Researcher: What surface does the binder cover on this target, an Hcp family type VI secretion system effector from Providencia?

Target sequence: MSNIIYLKLTGERQGLISRGCGTEDSIGNKFQLNHQDEIFITQYSESTSRMQNMTHHPIDFIKMIDKSTPLLLVANSNNEKLQLELSIYKTTTNGTMEKYLVVKINEAYIINRNVRIPHSINSNDMQPEESFSIIYRDITYNHITAGTSGYSISEQNI

Starting minibinder, 64 residues: SELERKQRILEDILRRYMADSPEARVVLYPDGSVSFLFPGLGVDAAERAGREILRDYREFLRRN

Co-folded model of the target and the binder:
Amino acid sequence: MSNIIYLKLTGERQGLISRGCGTEDSIGNKFQLNHQDEIFITQYSESTSRMQNMTHHPIDFIKMIDKSTPLLLVANSNNEKLQLELSIYKTTTNGTMEKYLVVKINEAYIINRNVRIPHSINSNDMQPEESFSIIYRDITYNHITAGTSGYSISEQNI
Amino acid sequence: SELERKQRILEDILRRYMADSPEARVVLYPDGSVSFLFPGLGVDAAERAGREILRDYREFLRRN
Repeated sequence: MSNIIYLKLTGERQGLISRGCGTEDSIGNKFQLNHQDEIFITQYSESTSRMQNMTHHPIDFIKMIDKSTPLLLVANSNNEKLQLELSIYKTTTNGTMEKYLVVKINEAYIINRNVRIPHSINSNDMQPEESFSIIYRDITYNHITAGTSGYSISEQNI
Repeated sequence: SELERKQRILEDILRRYMADSPEARVVLYPDGSVSFLFPGLGVDAAERAGREILRDYREFLRRN
């Protein structure tokens, strides 16, 4: 199963940070119609663990360099409060995309950010990447096909 | 125990909000963190329900 991830990212100060990120001017030939105001996420990693209390670990993202890259730098430096909504699609056997999972994350803050431009001579076939990690107050998962949802709020990540 | 009392209060509030969903669940952790299961709700409805239930729960604790 091939999964495609798009992020709608809103900042309390900057507004819709993901605006225009899915356009050809932003990511080139990898843009898709219907997702022009979303960030193309190449990797999403979320983890929680429980002993007596629930630990909501920082969430890690990997994305293409796009129009949001300078805005994420500013959001990180200003400790800007963020809201994230992820839409996760699978490609069906007939070639259509089906959204099966939505994740909404509120009161989030970037705690680290990295931009990597590969060595231009020795690694010229590798793509530039931006990664960032967030802490957050609450998270909601909705598995659309199964009709299930879960909401979790942390007292630790204020 | 105090945690068990608070869990019961939270469950009672959940039941009022989700009367038609006997499979909805809530867990209260000792540090005050909360997790909900909301069968049949979309992402925005689940977020709203969780926040509204918590708001009423916190209001109840303040008054009692």

Modeller: It covers a patch of beta strands and adjoining loops. Its second strand pairs with the target strand running from Gly147 to Ser154, and its second helix lies over target Val102, Lys104 and Thr140. All structures and outcomes here are computed predictions, with no binding measured.

Researcher: What does Phe38Thr/Ala46Glu do to the binder?

Modeller: Phe38, in the second strand, pairs its backbone with target Ser149 and rests on Tyr151. Ala46, in the second helix, only grazes that area. The modelled interface deteriorates sharply, leaving no reliable pose. Losing the ring or crowding in a charge could be responsible.

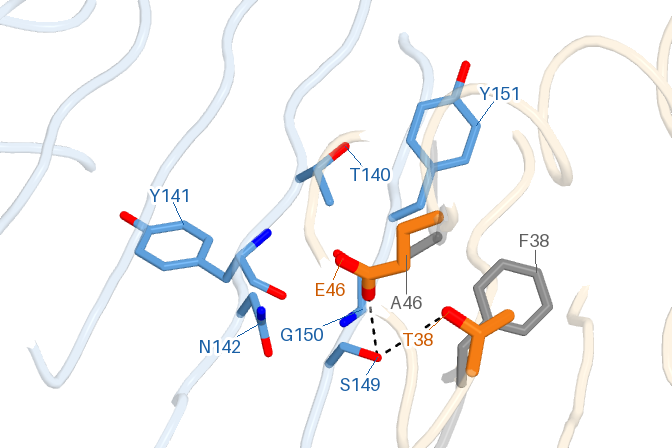
Phe38Thr/Ala46Glu near target Thr140, Ser149 and Tyr151, with old side chains gray, new ones orange and target residues blue. Throughout, dashed lines are the polar contacts of just the one model drawn; the text counts only contacts that most of the models share.

Researcher: And Val34Tyr/Gly42Glu?

Modeller: Val34 pairs its backbone with target Ile153, while loop residue Gly42 brushes target Asn142 and Ser149. The variant scores far below the parent sequence and has no dependable placement. Tyrosine may be too bulky, or the loop may need glycine's flexibility.

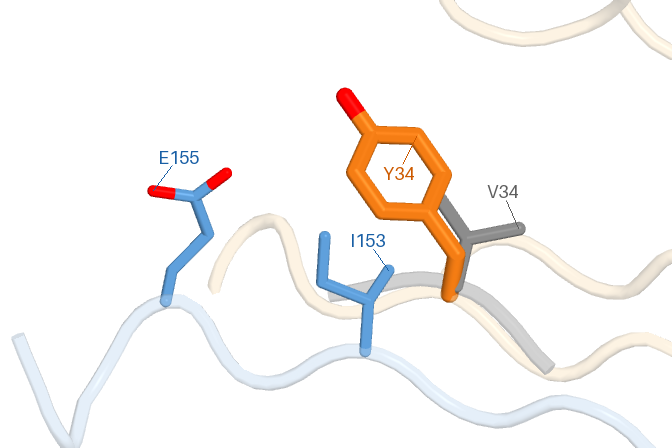
Val34Tyr overlaid on the earlier pose, beside target Ile153 and Glu155.

Researcher: How does Ser35Asp/Glu47His fare?

Modeller: Ser35 hydrogen-bonds to target Ser152 and sits against it. On the helix, Glu47 forms a salt bridge with target Lys104 and a hydrogen bond with Asn106. Predicted binding is much weaker. Both hydrogen bonds survive, but the salt bridge and the packing at both sites go, and binder Tyr29 and Pro30 lose contacts too. Either edit could contribute.

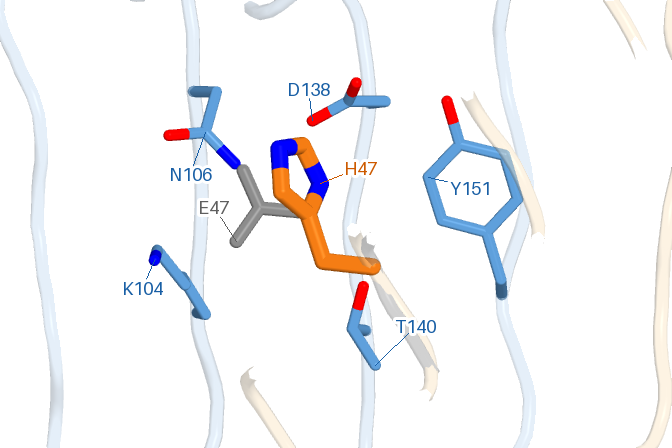
Glu47His near target Lys104, Asn106 and Asp138.

Researcher: What about Val34Met/Arg51Lys?

Modeller: Val34 makes that backbone link to target Ile153, and Arg51, on the helix, has a salt bridge to target Asp138. The modelled interface improves, so this becomes the parent sequence. Met34 keeps the pairing, Lys51 gives up the bridge, and binder Val43 gains contact with target Asn142. The bridge seems dispensable, but the contacts don't clearly explain the gain.

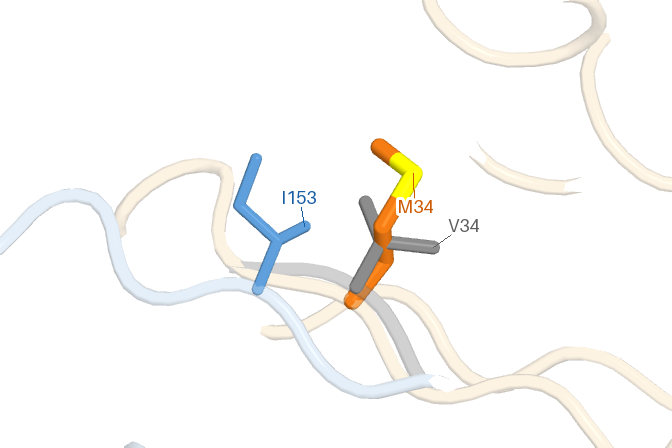
Val34Met beside target Ile153.

Researcher: What happens with Asp31Phe/Ala46Met?

Modeller: Asp31, in the loop between the strands, hydrogen-bonds to target Gln156 and, through its backbone, to Asn53. Ala46 lies close to target Thr140, Ser149 and Tyr151. The edits are predicted to destabilize the complex severely, and its arrangement becomes uncertain. Phenylalanine cannot replace a polar side-chain bond, and methionine may not fit under the helix.

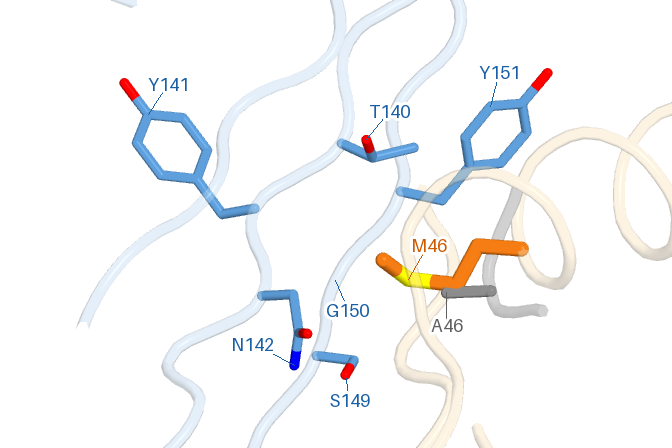
Ala46Met near target Thr140, Ser149 and Tyr151.

Researcher: And Asp31Thr/Phe38Ser?

Modeller: Asp31 holds target Asn53 and Gln156, and Phe38 leans on target Tyr151. This variant is far inferior by the score, with no trustworthy pose. The edits may loosen both ends of the paired strand.

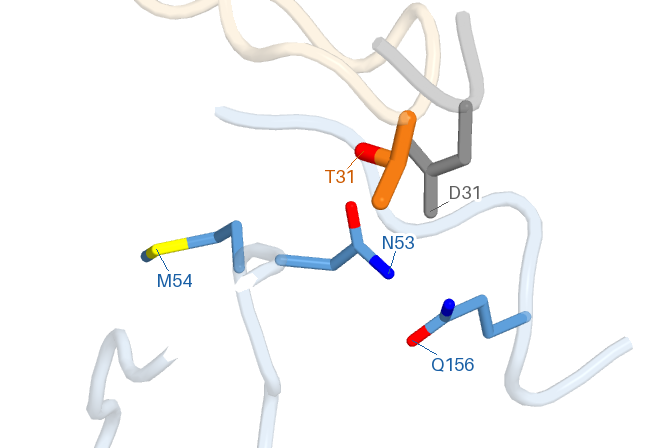
Asp31Thr near target Asn53, Met54 and Gln156.

Researcher: Where does Tyr29Arg/Arg58Phe lead?

Modeller: Tyr29, in the first strand, lies against target Arg50 and Met54. Arg58, on the helix, forms a salt bridge with target Glu155, though it is also near Arg137. The modelled interface deteriorates greatly. Arg29 keeps the packing but brings a positive charge beside target Arg50, and Phe58 trades the bridge for contact with target Gln156 and Ile158. Binder Asp31 and Ser33 also lose hydrogen bonds. Poorer charge matching is a plausible cause.

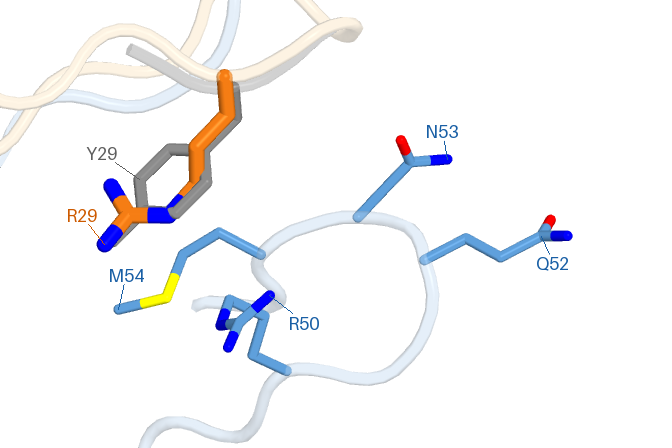
Tyr29Arg near target Arg50, Asn53 and Met54.

Researcher: What of Asp31Glu/Phe36Asn?

Modeller: Asp31 bonds to target Asn53 and Gln156. Phe36, in mid-strand, pairs its backbone with target Tyr151 and packs against it. Predicted binding is far weaker, and no pose is convincing. Asparagine offers little nonpolar surface and suits strands poorly, though glutamate's extra length may also matter.

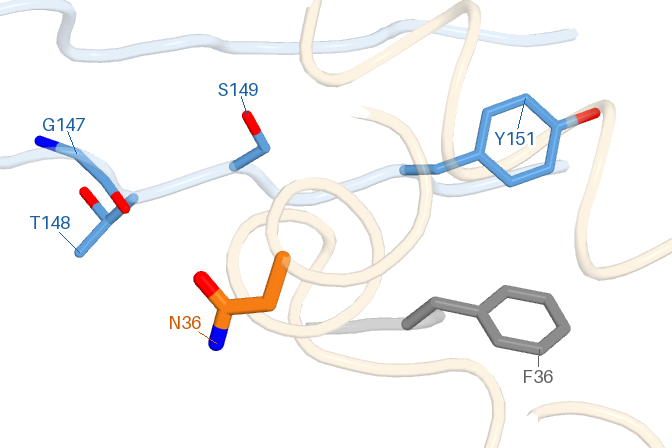
Phe36Asn overlaid on the earlier pose, near target Ser149 and Tyr151.

Researcher: How about Leu37His/Gly50Tyr?

Modeller: Both make only glancing contact, Leu37 from the strand with target Ser149 and Gly150, and Gly50 from the helix with target Tyr151. The variant scores well below the parent sequence and cannot be placed reliably. A ring may not fit where glycine sat, or histidine may unsettle the strand.

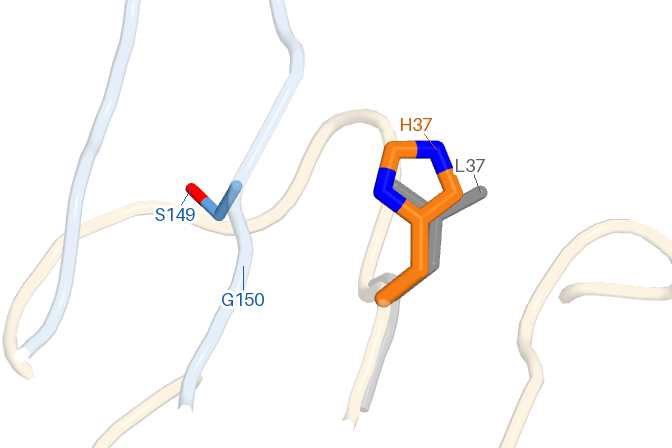
Leu37His overlaid on the earlier pose, beside target Ser149 and Gly150.

Researcher: What does Ser35Thr do?

Modeller: Ser35 touches and hydrogen-bonds to target Ser152. The edit is predicted to stabilize the complex and joins the parent sequence. Thr35 keeps the same contacts. Its branched side chain favors strands, so it probably steadies the pairing while retaining a hydroxyl.

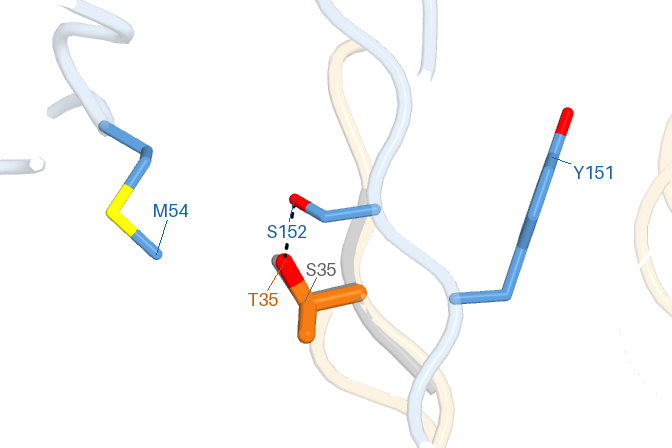
Ser35Thr near target Met54, Tyr151 and Ser152.

Researcher: And Leu41Lys/Val43Ser?

Modeller: Leu41, in the loop, bonds through its backbone to target Ser149. Val43, on the helix, sits on target Val102, Thr140 and Asn142. Predicted binding is much weaker. Lys41 keeps the backbone bond, but Ser43 hardly reaches its patch, and binder Glu47 shifts its packing from target Lys104 to Tyr151. Lost nonpolar contact is a likely contributor, though lysine may share the blame.

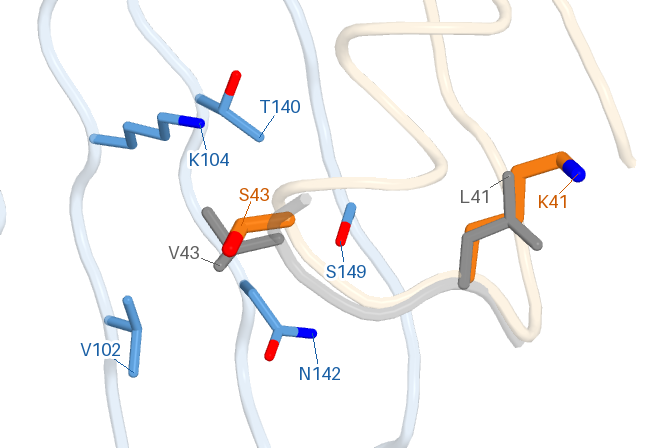
Leu41Lys/Val43Ser near target Val102, Thr140, Asn142 and Ser149.

Researcher: What follows from Thr35Asn/Phe38Met?

Modeller: Thr35 engages target Ser152, and Phe38 engages target Ser149 and Tyr151. By the score, the result is greatly inferior. Met38 preserves both contacts, while Asn35 keeps its hydrogen bond but loses the packing, as aspartate did. Binder Glu47 also ends up near the like-charged target Asp138. A less stable strand or the missing ring could explain it.

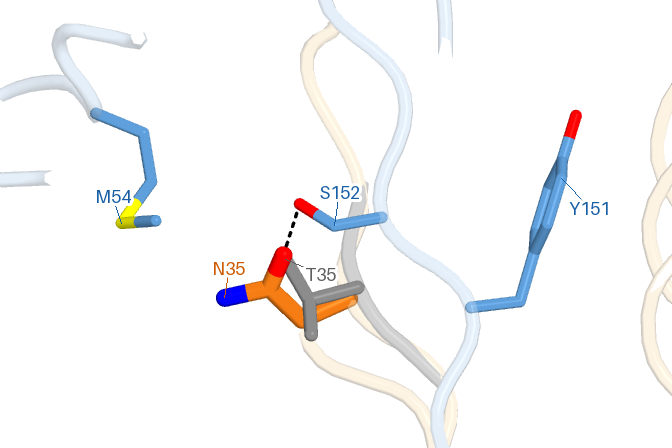
Thr35Asn near target Met54, Tyr151 and Ser152.

Researcher: What about Gly32Ala?

Modeller: Gly32, at the start of the second strand, only skims target Glu155. The variant scores about level with the parent sequence and is not kept. Alanine is just as peripheral, so its methyl group seems tolerated without adding anything.

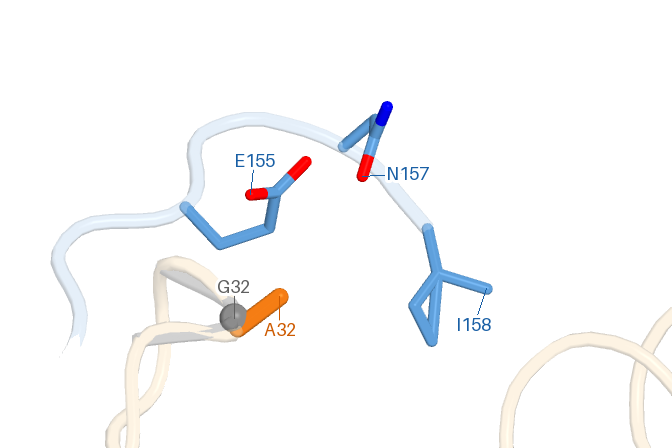
Gly32Ala near target Glu155, Asn157 and Ile158.

Researcher: And Pro30Asp/Glu47His?

Modeller: Pro30, in the loop, rests on target Gln52, and Glu47 binds target Lys104 and Asn106. The modelled interface deteriorates. Asp30 hydrogen-bonds to target Gln52 and Asn53, while His47 bonds to target Asn106 and Asp138 and packs against Tyr151. These new contacts apparently fail to offset losing the salt bridge, proline's rigidity or both.

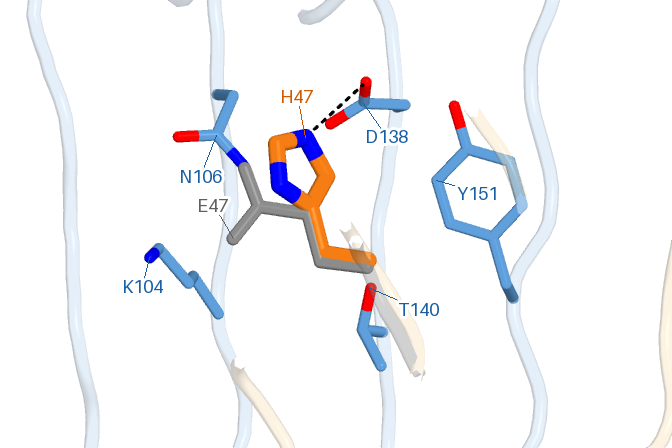
Glu47His among target Lys104, Asn106, Asp138 and Tyr151.

Researcher: How does Phe38Gln fare?

Modeller: Phe38 pairs with target Ser149 and lies on Tyr151. The edit is predicted to destabilize the complex greatly. Gln38 loses both contacts, and its backbone pairs with target Gly147 instead. With nothing else edited, this suggests that the ring helps hold the strand in register.

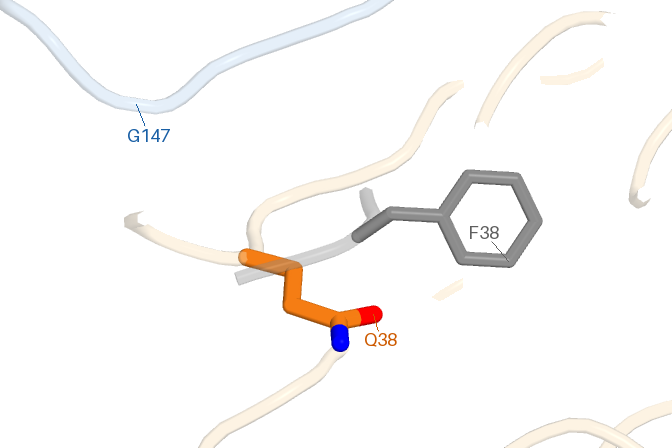
Phe38Gln beside target Gly147, with the old binder overlaid on the new pose.

Researcher: What happens with Ala46His/Glu47Tyr?

Modeller: Ala46 lightly touches target Thr140, Ser149 and Tyr151, and Glu47 bonds to target Lys104 and Asn106. The pair scores far below the parent sequence, with no credible pose. Neighboring rings may crowd the helix off the target, and tyrosine cannot supply the salt bridge.

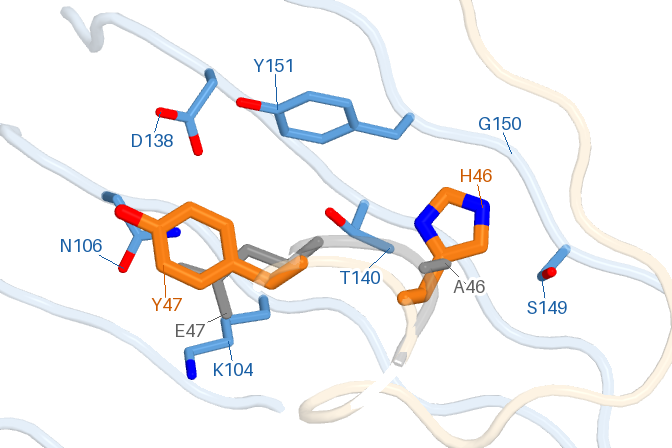
Ala46His/Glu47Tyr near target Lys104, Asn106, Thr140 and Tyr151.

Researcher: And Val43Ile/Leu54Val?

Modeller: Both are on the helix, Val43 against target Val102, Thr140 and Asn142, and Leu54 against target Ile153. Predicted binding is stronger, and both edits are carried forward. Ile43 also reaches target Val103, Lys104 and Tyr141, while Val54 still touches Ile153. Binder Met34 gains a backbone bond to target Ser152, though Ser33 loses its bond to target Glu155. Fuller packing by isoleucine is a likely reason, but this step doesn't separate the edits.

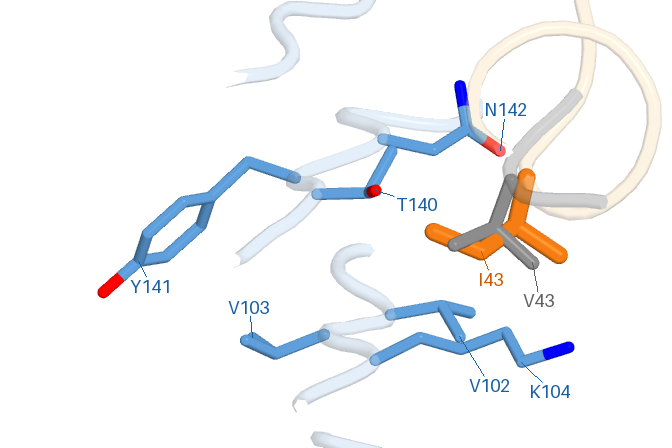
Val43Ile among target Val102, Val103, Lys104, Thr140, Tyr141 and Asn142.

Researcher: Which design is best overall?

Modeller: The one carrying Val34Met/Ser35Thr/Val43Ile/Arg51Lys/Leu54Val. It scores far above the start, and its interface is predicted with confidence.

Final sequence: SELERKQRILEDILRRYMADSPEARVVLYPDGSMTFLFPGLGIDAAERAGKEIVRDYREFLRRN

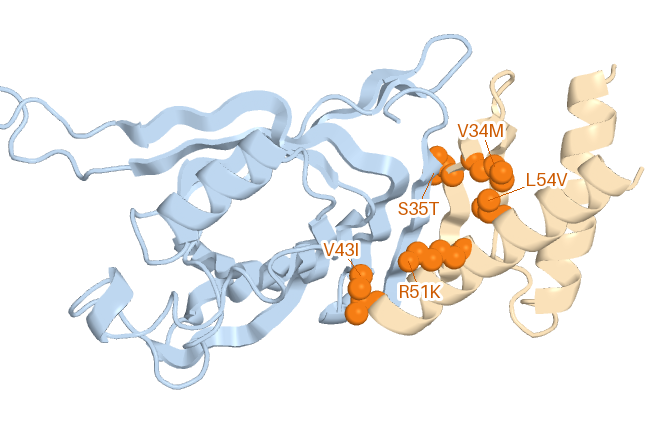
The final complex, with the target pale blue, the binder pale orange and side chains that differ from the start as orange spheres.

Researcher: So what does this target want from a binder?

Modeller: The predictions favor a strand paired through binder positions 34, 36 and 38, with threonine at 35 against target Ser152 and phenylalanines at 36 and 38 against Tyr151. On the helix, they favor a branched nonpolar residue at 43, Glu47 facing target Lys104, and Arg58 facing target Glu155. Binder Tyr29, Pro30 and Asp31 hold the region around target Asn53.

They argue against polar replacements for the phenylalanines or at 43, aspartate or asparagine at 35, bulk at 46 or 50, and positive charge at 29. The evidence is firmest for Thr35 and Phe38, where single edits isolate the effect, while the rest comes from paired edits and is more tentative.